# A nanobody against an archaeal RelE/ParE family toxin

The surface covered by this nanobody lies on an archaeal type II toxin-antitoxin system toxin of the RelE/ParE family. It spans strands, loops and helices, with hydrophobic side chains set among charged ones.

Target sequence: MMKSQILYEKEALKELDKLEPSISRRIIKKIEDMSENPSSCDIKKLKGSNDYRLRVGDYRIIFVFDKDLIKIIKVGHRQQIYD

Starting nanobody: QVQLVESGGGLVQAGGSLRLSCAASGFDFSETFLYWYRQAPGKEREWVAAIAPNNSVTEYADSVKGRFTISRDNAKNTVYLQMNSLKPEDTAVYYCYVILGRIYWGQGTQVTVSA

Structure prediction before any mutation:
């Protein structure tokens, strides 16, 4: 079974760089866990798009699948993501 | 331990070129995405370019597209940023960047582009 490669898009990287390091590390770890075992993660397909959402505590990660690649599009607090 | 060491920065006139290098160690370089970031004085850190492992898939910020080229040499564990047609707006500290359970970046290398 081949592990998906993870690309962090510019907005996701910007948000991760702003967060407290311990929070950022927790989110990155969960993204990596998702790439290895998605069934163990709180994942939801978003209506009207090809986007998916991973939940990590109060944070939401928006991502897409692109062949063998997971593209991390957006990271934000649940209040920001739901605007 | 993960280490990233940037080099190749300097002072150059507008229209000139520089090639930055980032020597990497402490992780599986050939299986890892590498990124370049920059930060100008008083500005937010800005993503510049990314390169995929084992493939030549590359992405660039709009502000540098067509002028900058990211490349990698897996035998040397080194990622490069070729910067052509430099502008004063490209003046910044340039960092290479990886994500391996957390964010890692090097000390940075200063690029100064004079008018």
């Amino acid at each position: 079974m081949m592990k998906s490669q993870i690309l962090y898009e510019k907005e996701a990287l910007k948000e991760l760089d702003k967060l407290e390091p311990s929070i950022s590390r927790r989110i990155i770890k969960k993204i990596e866990d998702m790439s290895e075992n998605p069934s163990s993660c709180d994942i939801k397909k978003l209506k009207g798009s090809n986007d998916y959402r991973l939940r990590v505590g109060d944070y939401r990660i928006i991502f897409v699948f692109d062949k063998d690649l997971i593209k991390i599009i957006k990271v934000g607090h649940r209040q920001q993501i739901y605007d | 331990q993960v280490q990233l060491v940037e080099s190749g920065g300097g002072l150059v006139q507008a229209g000139g070129s520089l090639r930055l290098s980032c020597a990497a160690s402490g992780f599986d370089f050939s299986e890892t995405f590498l990124y370049w970031y920059r930060q100008a004085p008083g500005k937010e850190r800005e993503w510049v370019a990314a390169i995929a492992p084992n493939n030549s898939v590359t992405e660039y910020a709009d502000s540098v597209k067509g002028r900058f080229t990211i490349s990698r040499d897996n035998a040397k564990n080194t990622v490069y940023l070729q910067m052509n047609s430099l502008k004063p707006e490209d003046t910044a500290v340039y960092y290479c960047y990886v994500i391996l359970g957390r964010i890692y970046w090097g000390q940075g290398t200063q690029v100064t582009v004079s008018a």

All structures and binding effects described here were computed, not measured. Residues are numbered sequentially along each chain, without an antibody numbering scheme. Each variant was made from the best design so far, and its substitutions were carried forward only if it was predicted to do better.

## 1. I99L+I103S

In the binder's CDR3, Ile99 lay against the target's Tyr8, Leu13 and Ile28, and Ile103 against its Leu16. With I99L+I103S, predicted engagement was greatly reduced relative to the starting design. No reliable binding mode emerged. Moving a side-chain branch and introducing a small polar residue may have spoiled the hydrophobic fit.

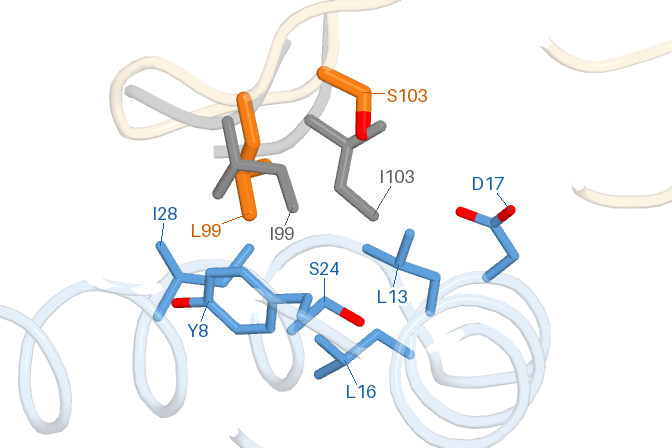
I99L+I103S near the target's Tyr8, Leu13, Leu16 and Ile28, with old side chains gray, new ones orange and target residues blue. These views use one predicted model apiece and draw its polar contacts as dashes; the text counts only contacts that most of the models share.

## 2. E31V+L100Y

The binder's Glu31 (CDR1) only grazed the target's Gln5, and Leu100 (CDR3) its Glu32. In the model, E31V+L100Y seemed to hurt binding. The variant's position was uncertain, and such marginal starting contacts did not explain the loss.

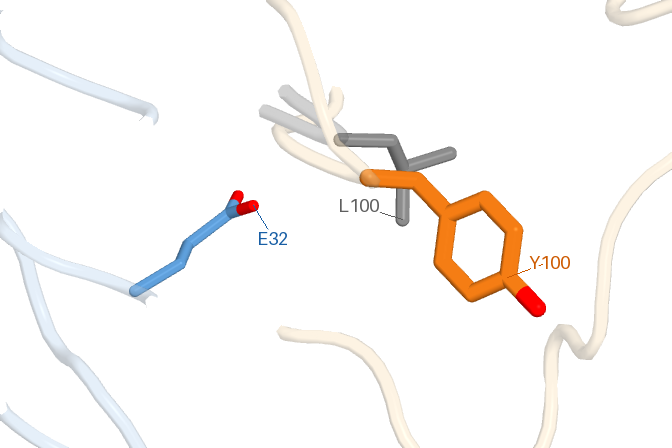
L100Y beside the target's Glu32, overlaid on the earlier design's pose.

## 3. Y35L+R102L

Tyr35, in the binder's CDR1, touched the target's Leu7 and Leu13 and hydrogen-bonded to its Tyr8 backbone, while Arg102 (CDR3) rested on the target's Arg25. The Y35L+R102L variant's predicted engagement faded sharply, leaving no dependable complex. A leucine side chain cannot form Tyr35's hydrogen bond, a plausible cause.

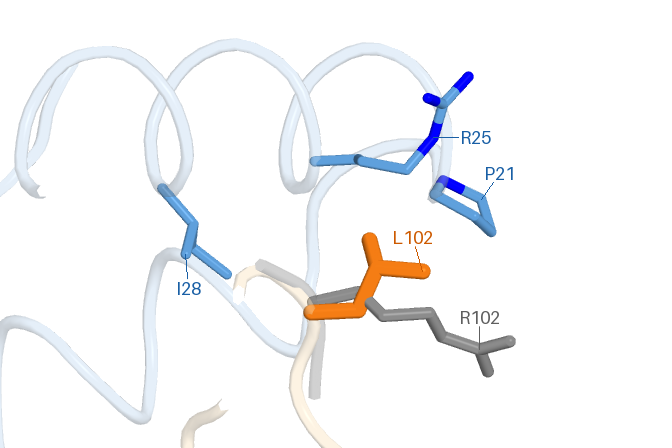
R102L near the target's Pro21, Arg25 and Ile28, overlaid on the earlier pose.

## 4. F33L+Y97D+L100R

The binder's Phe33 (CDR1) covered the target's Gln5, Ile6, Leu7 and Leu69. In CDR3, Tyr97 brushed the target's Leu13 and Asp17, and Leu100 its Glu32. Once F33L+Y97D+L100R was made, the binder was expected to grip more loosely than the best design so far. Its orientation was unresolved, but an aspartate near a leucine and another acid may have been unfavorable.

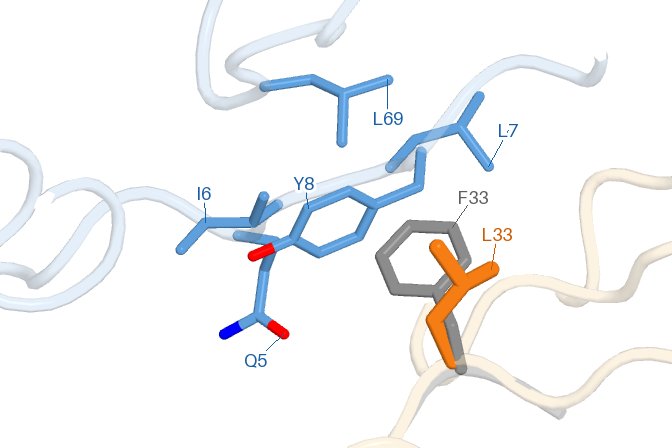
F33L beside the target's Gln5, Ile6, Leu7 and Leu69, overlaid on the earlier pose.

## 5. Y35S+I103Y

The binder's Tyr35 reached the target's Leu7, Leu13 and Tyr8 backbone, and Ile103 met its Leu16. Adding Y35S+I103Y was predicted to make binding much weaker, and no new contacts could be assigned. Serine keeps a hydroxyl but was probably too short to stand in for tyrosine.

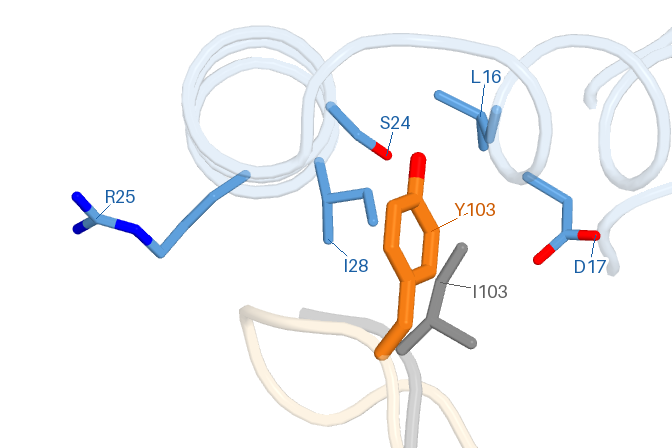
I103Y near the target's Leu16, Asp17, Arg25 and Ile28, overlaid on the earlier pose.

## 6. Y35R+L100F+I103L

This variant changed the binder's Tyr35, hydrogen-bonded to the target's Tyr8, along with Leu100 near the target's Glu32 and Ile103 on its Leu16. Computed binding suffered badly, with no trustworthy pose. Arginine can donate hydrogen bonds, but its charge may have been ill suited to the target's Leu7 and Leu13.

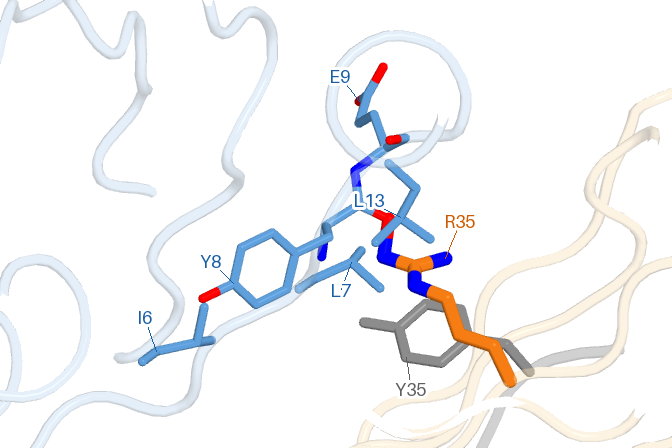
Y35R among the target's Ile6, Leu7, Tyr8, Glu9 and Leu13.

## 7. F33V+R102Q

The binder's Phe33 lay across the target's Gln5, Ile6, Leu7 and Leu69, and Arg102 against its Arg25. With F33V+R102Q, predicted engagement improved, and this variant became the best design so far.

Val33 only skimmed the target's Ile6 and Leu7, Gln102 kept the contact with Arg25, and the binder's Val57 (CDR2) now reached Leu69. The binder's Tyr35, Ile99 and Ile103 lost their packing with Leu7, Leu13 and Leu16, respectively. Removing a positive charge beside Arg25 may have helped, as may a shift allowed by the smaller valine, but neither substitution was tested alone.

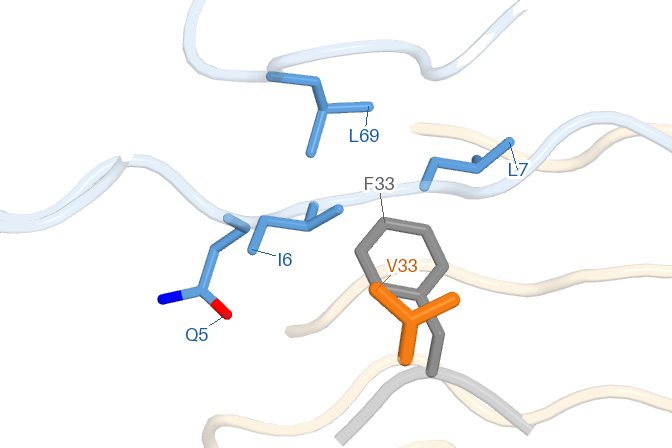
F33V beside the target's Gln5, Ile6, Leu7 and Leu69.

## 8. P53I+I99V+G101I

The binder's Pro53 (CDR2) touched the target's Gln5, Ile99 met its Tyr8 and Ile28, and the backbone of Gly101 (CDR3) hydrogen-bonded to its Glu32. P53I+I99V+G101I seemed, by prediction, to hurt binding severely, and no clear arrangement was found. Glycine permits close approaches and unusual backbone angles, which a branched side chain may have prevented.

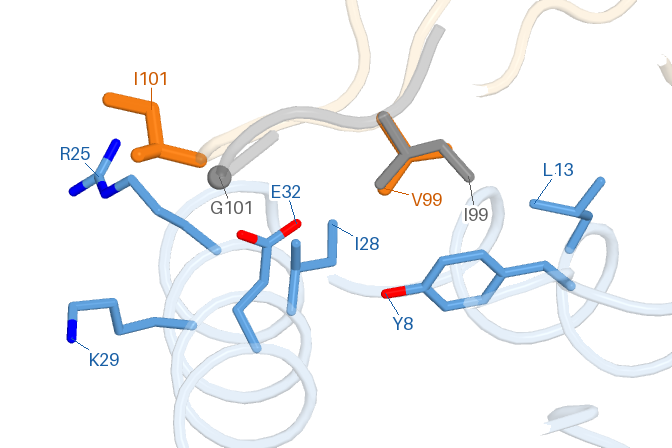
I99V+G101I near the target's Tyr8, Ile28, Lys29 and Glu32.

## 9. Y97W+I99L+G101F

In the binder's CDR3, Tyr97 now rested on the target's Leu13, Ile99 on its Tyr8 and Ile28, and Gly101 bonded to its Glu32. The Y97W+I99L+G101F variant's modelled engagement fell steeply. Its placement was unreliable, though larger rings could have crowded the loop against the target's helices.

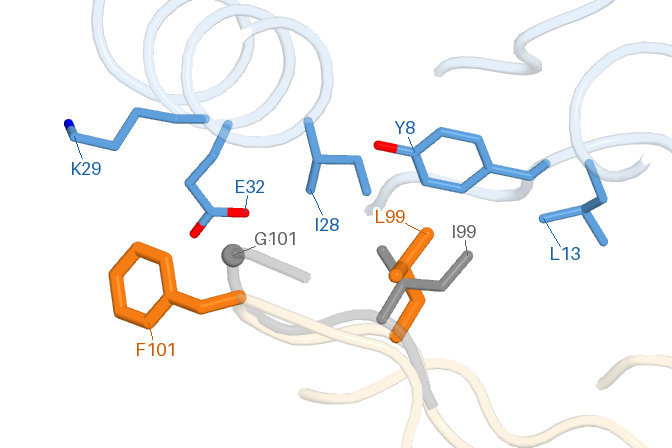
I99L+G101F near the target's Tyr8, Leu13, Ile28 and Glu32.

## 10. Y35I+V57I+G101K

The binder's Tyr35 held the target's Leu13 and Tyr8 backbone, Val57 touched its Leu69, and Gly101 bonded to its Glu32. Once Y35I+V57I+G101K was made, the predicted grip was far looser than that of the best design so far, with no settled pose. Lysine might have paired with Glu32, but any benefit was apparently outweighed, perhaps by disruption of the hydrogen bonds.

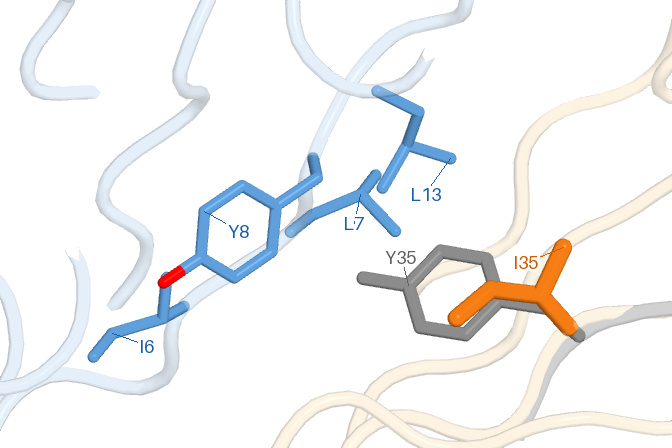
Y35I beside the target's Ile6, Leu7, Tyr8 and Leu13.

## 11. E59Q+L100S+G101L

Glu59, in the binder's CDR2, touched the target's Leu7 and formed a salt bridge with its Lys71, despite lying near its like-charged Glu9. The binder's Leu100 grazed the target's Glu32, to which Gly101 bonded. Adding E59Q+L100S+G101L was expected to make binding much weaker, and the contacts became indeterminate. Glutamine would relieve the repulsion but forfeit the salt bridge, and losing the glycine could also explain the result.

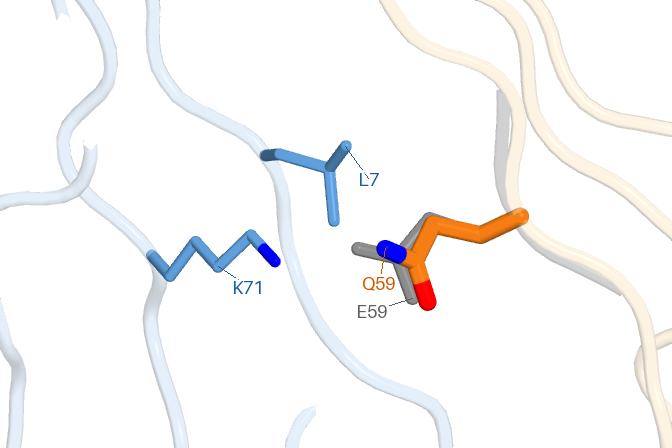
E59Q near the target's Leu7 and Lys71, overlaid on the earlier pose.

## 12. Y97F+I99L+G101N

The binder's Tyr97 met the target's Leu13, Ile99 its Tyr8 and Ile28, and Gly101 its Glu32. With Y97F+I99L+G101N, predicted binding suffered heavily, and no convincing complex formed. The first two substitutions were conservative, so suspicion fell on the loss of glycine, although I99L could not be excluded.

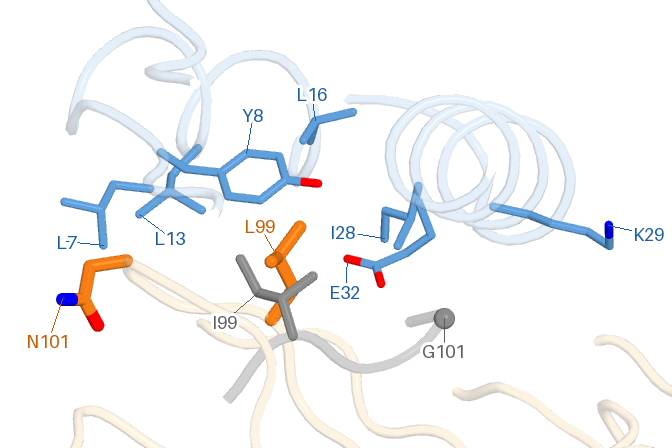
I99L+G101N near the target's Tyr8, Leu13, Ile28 and Glu32.

## 13. P53V+Y97W+G101N

The binder's Pro53 lay on the target's Gln5 and Tyr97 on its Leu13, while Gly101 bonded to its Glu32. Under P53V+Y97W+G101N, computed engagement was greatly reduced and the pose was doubtful. Ile99 was retained this time, which strengthened the suspicion that even asparagine, often a workable replacement for glycine, did not fit.

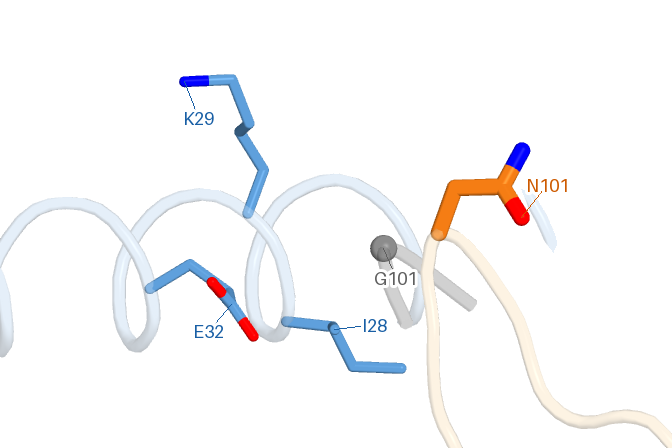
G101N beside the target's Ile28, Lys29 and Glu32.

## 14. Y35R+Y97H+G101Y

The binder's Tyr35 and Tyr97 shared the target's Leu13, and Tyr35 and Gly101 bonded to its Tyr8 backbone and Glu32, respectively. In the model, Y35R+Y97H+G101Y seemed to hurt binding greatly. No interface could be defined, possibly because more polar groups now faced Leu13 while both hydrogen-bonding sites were altered.

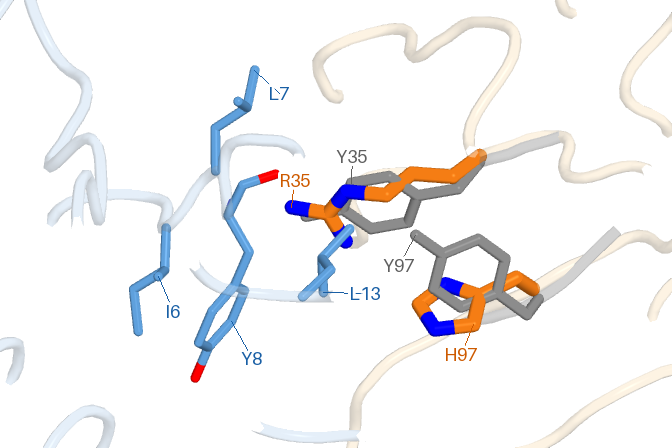
Y35R+Y97H near the target's Leu7, Tyr8 and Leu13, overlaid on the earlier pose.

## 15. T32Y+P53A+I103P

The binder's Thr32 (CDR1) had no steady contact, Pro53 touched the target's Gln5, and Ile103 only brushed its Ile28. The T32Y+P53A+I103P variant's predicted engagement intensified, and it became the best design so far.

Tyr32 grazed the target's Gln5, and the Ala53 backbone hydrogen-bonded to that same residue. Pro103 settled against the target's Ile28, and the binder's Val33 against its Leu7. Replacing proline frees a backbone NH and loosens the loop, which may have allowed the new bond, while Pro103 may have steadied CDR3. The separate contributions were not resolved.

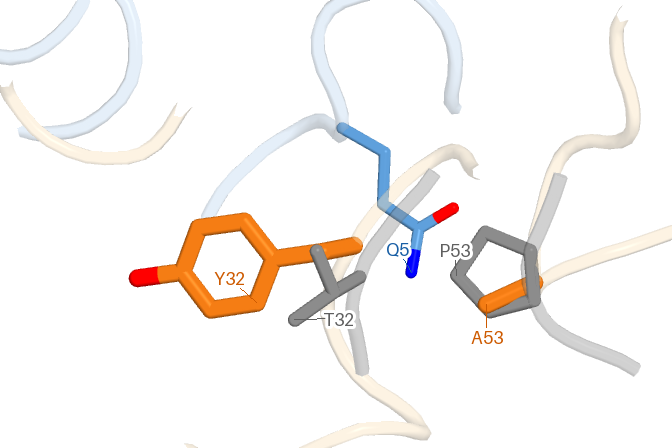
P53A+T32Y beside the target's Gln5.

## 16. N54Y+Y97D+G101L

Asn54, in the binder's CDR2, lightly touched the target's Gln5 and Asp68. The binder's Tyr97 lay on the target's Leu13, and Gly101 bonded to its Glu32. Once N54Y+Y97D+G101L was made, the binder was predicted to grip far more loosely, without a credible pose. A charge beside Leu13 and the loss of glycine were both plausible causes, so little could be inferred about Tyr54.

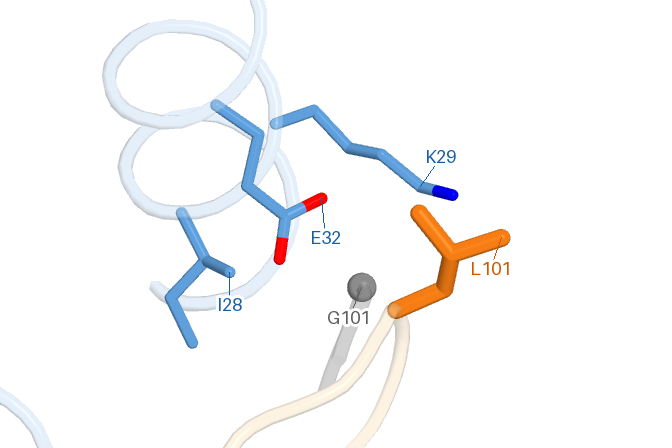
G101L near the target's Ile28, Lys29 and Glu32, overlaid on the earlier pose.

## 17. E31Q+N54R+Y97F

The backbone of the binder's Glu31 now hydrogen-bonded to the target's Gln5, Asn54 skimmed its Gln5 and Asp68, and Tyr97 rested on its Leu13. Adding E31Q+N54R+Y97F was predicted to make binding tighter, and the substitutions were kept.

Arg54 lay along the target's Met2 and Gln5, hydrogen-bonded to the Lys3 backbone and formed a salt bridge with Asp68, while its own backbone bonded to Gln5. The binder's Asn55 also gained a hydrogen bond to Asp68. Gln31 retained only a light touch on Gln5, and Phe97 stayed on Leu13. The long, charged arginine was the likeliest source of the gain, although no variant isolated it.

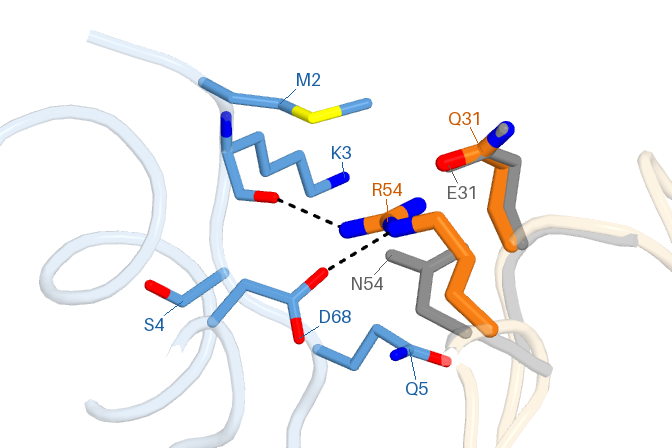
N54R+E31Q near the target's Met2, Lys3, Gln5 and Asp68.

## The final design

Variant 17 was the best overall, carrying E31Q+T32Y+F33V+P53A+N54R+Y97F+R102Q+I103P. It was predicted to bind far better than the starting design, with moderate confidence in the modelled interface.

Final nanobody: QVQLVESGGGLVQAGGSLRLSCAASGFDFSQYVLYWYRQAPGKEREWVAAIAARNSVTEYADSVKGRFTISRDNAKNTVYLQMNSLKPEDTAVYYCFVILGQPYWGQGTQVTVSA

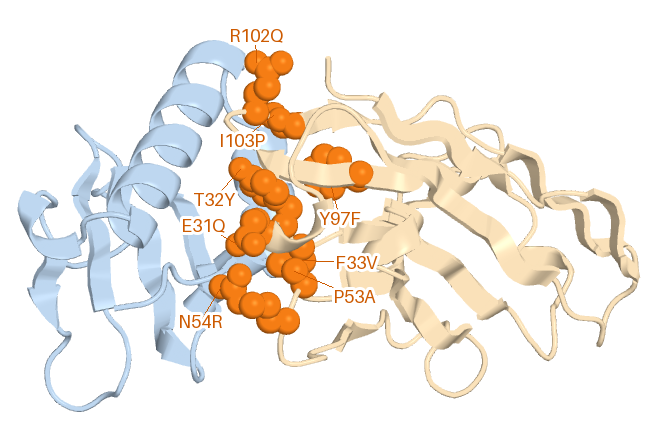
The final complex, with the target pale blue, the binder pale orange and side chains that differ from the start as orange spheres.

## What the target wants from a binder

The predictions favored hydrophobic cover for the target's nonpolar residues. The binder's Tyr35, Phe97 and framework Tyr37 surrounded Leu13, Ile99 met Tyr8 and Ile28, and Pro103 also touched Ile28. Small valines at binder positions 33 and 57 sufficed for Leu7 and Leu69, and framework Trp47 lay against the target's Lys10.

At the polar margins, they favored complementary charges and accessible backbone groups. The binder's Arg54 and Asn55 engaged the target's Asp68, Glu59 paired with Lys71, and the backbones of Ala53 and Arg54 bonded to Gln5. Neutral Gln102 suited the target's Arg25.

The predictions argued most consistently against replacing the binder's Tyr35 or Gly101, which hydrogen-bonded to the target's Tyr8 backbone and Glu32. Variants that changed Ile99, or put aspartate, histidine or tryptophan at binder position 97, also fared poorly. Because substitutions always came in groups, these preferences remain inferences, but they favor keeping Tyr35, Ile99 and Gly101 while refining the contacts around them.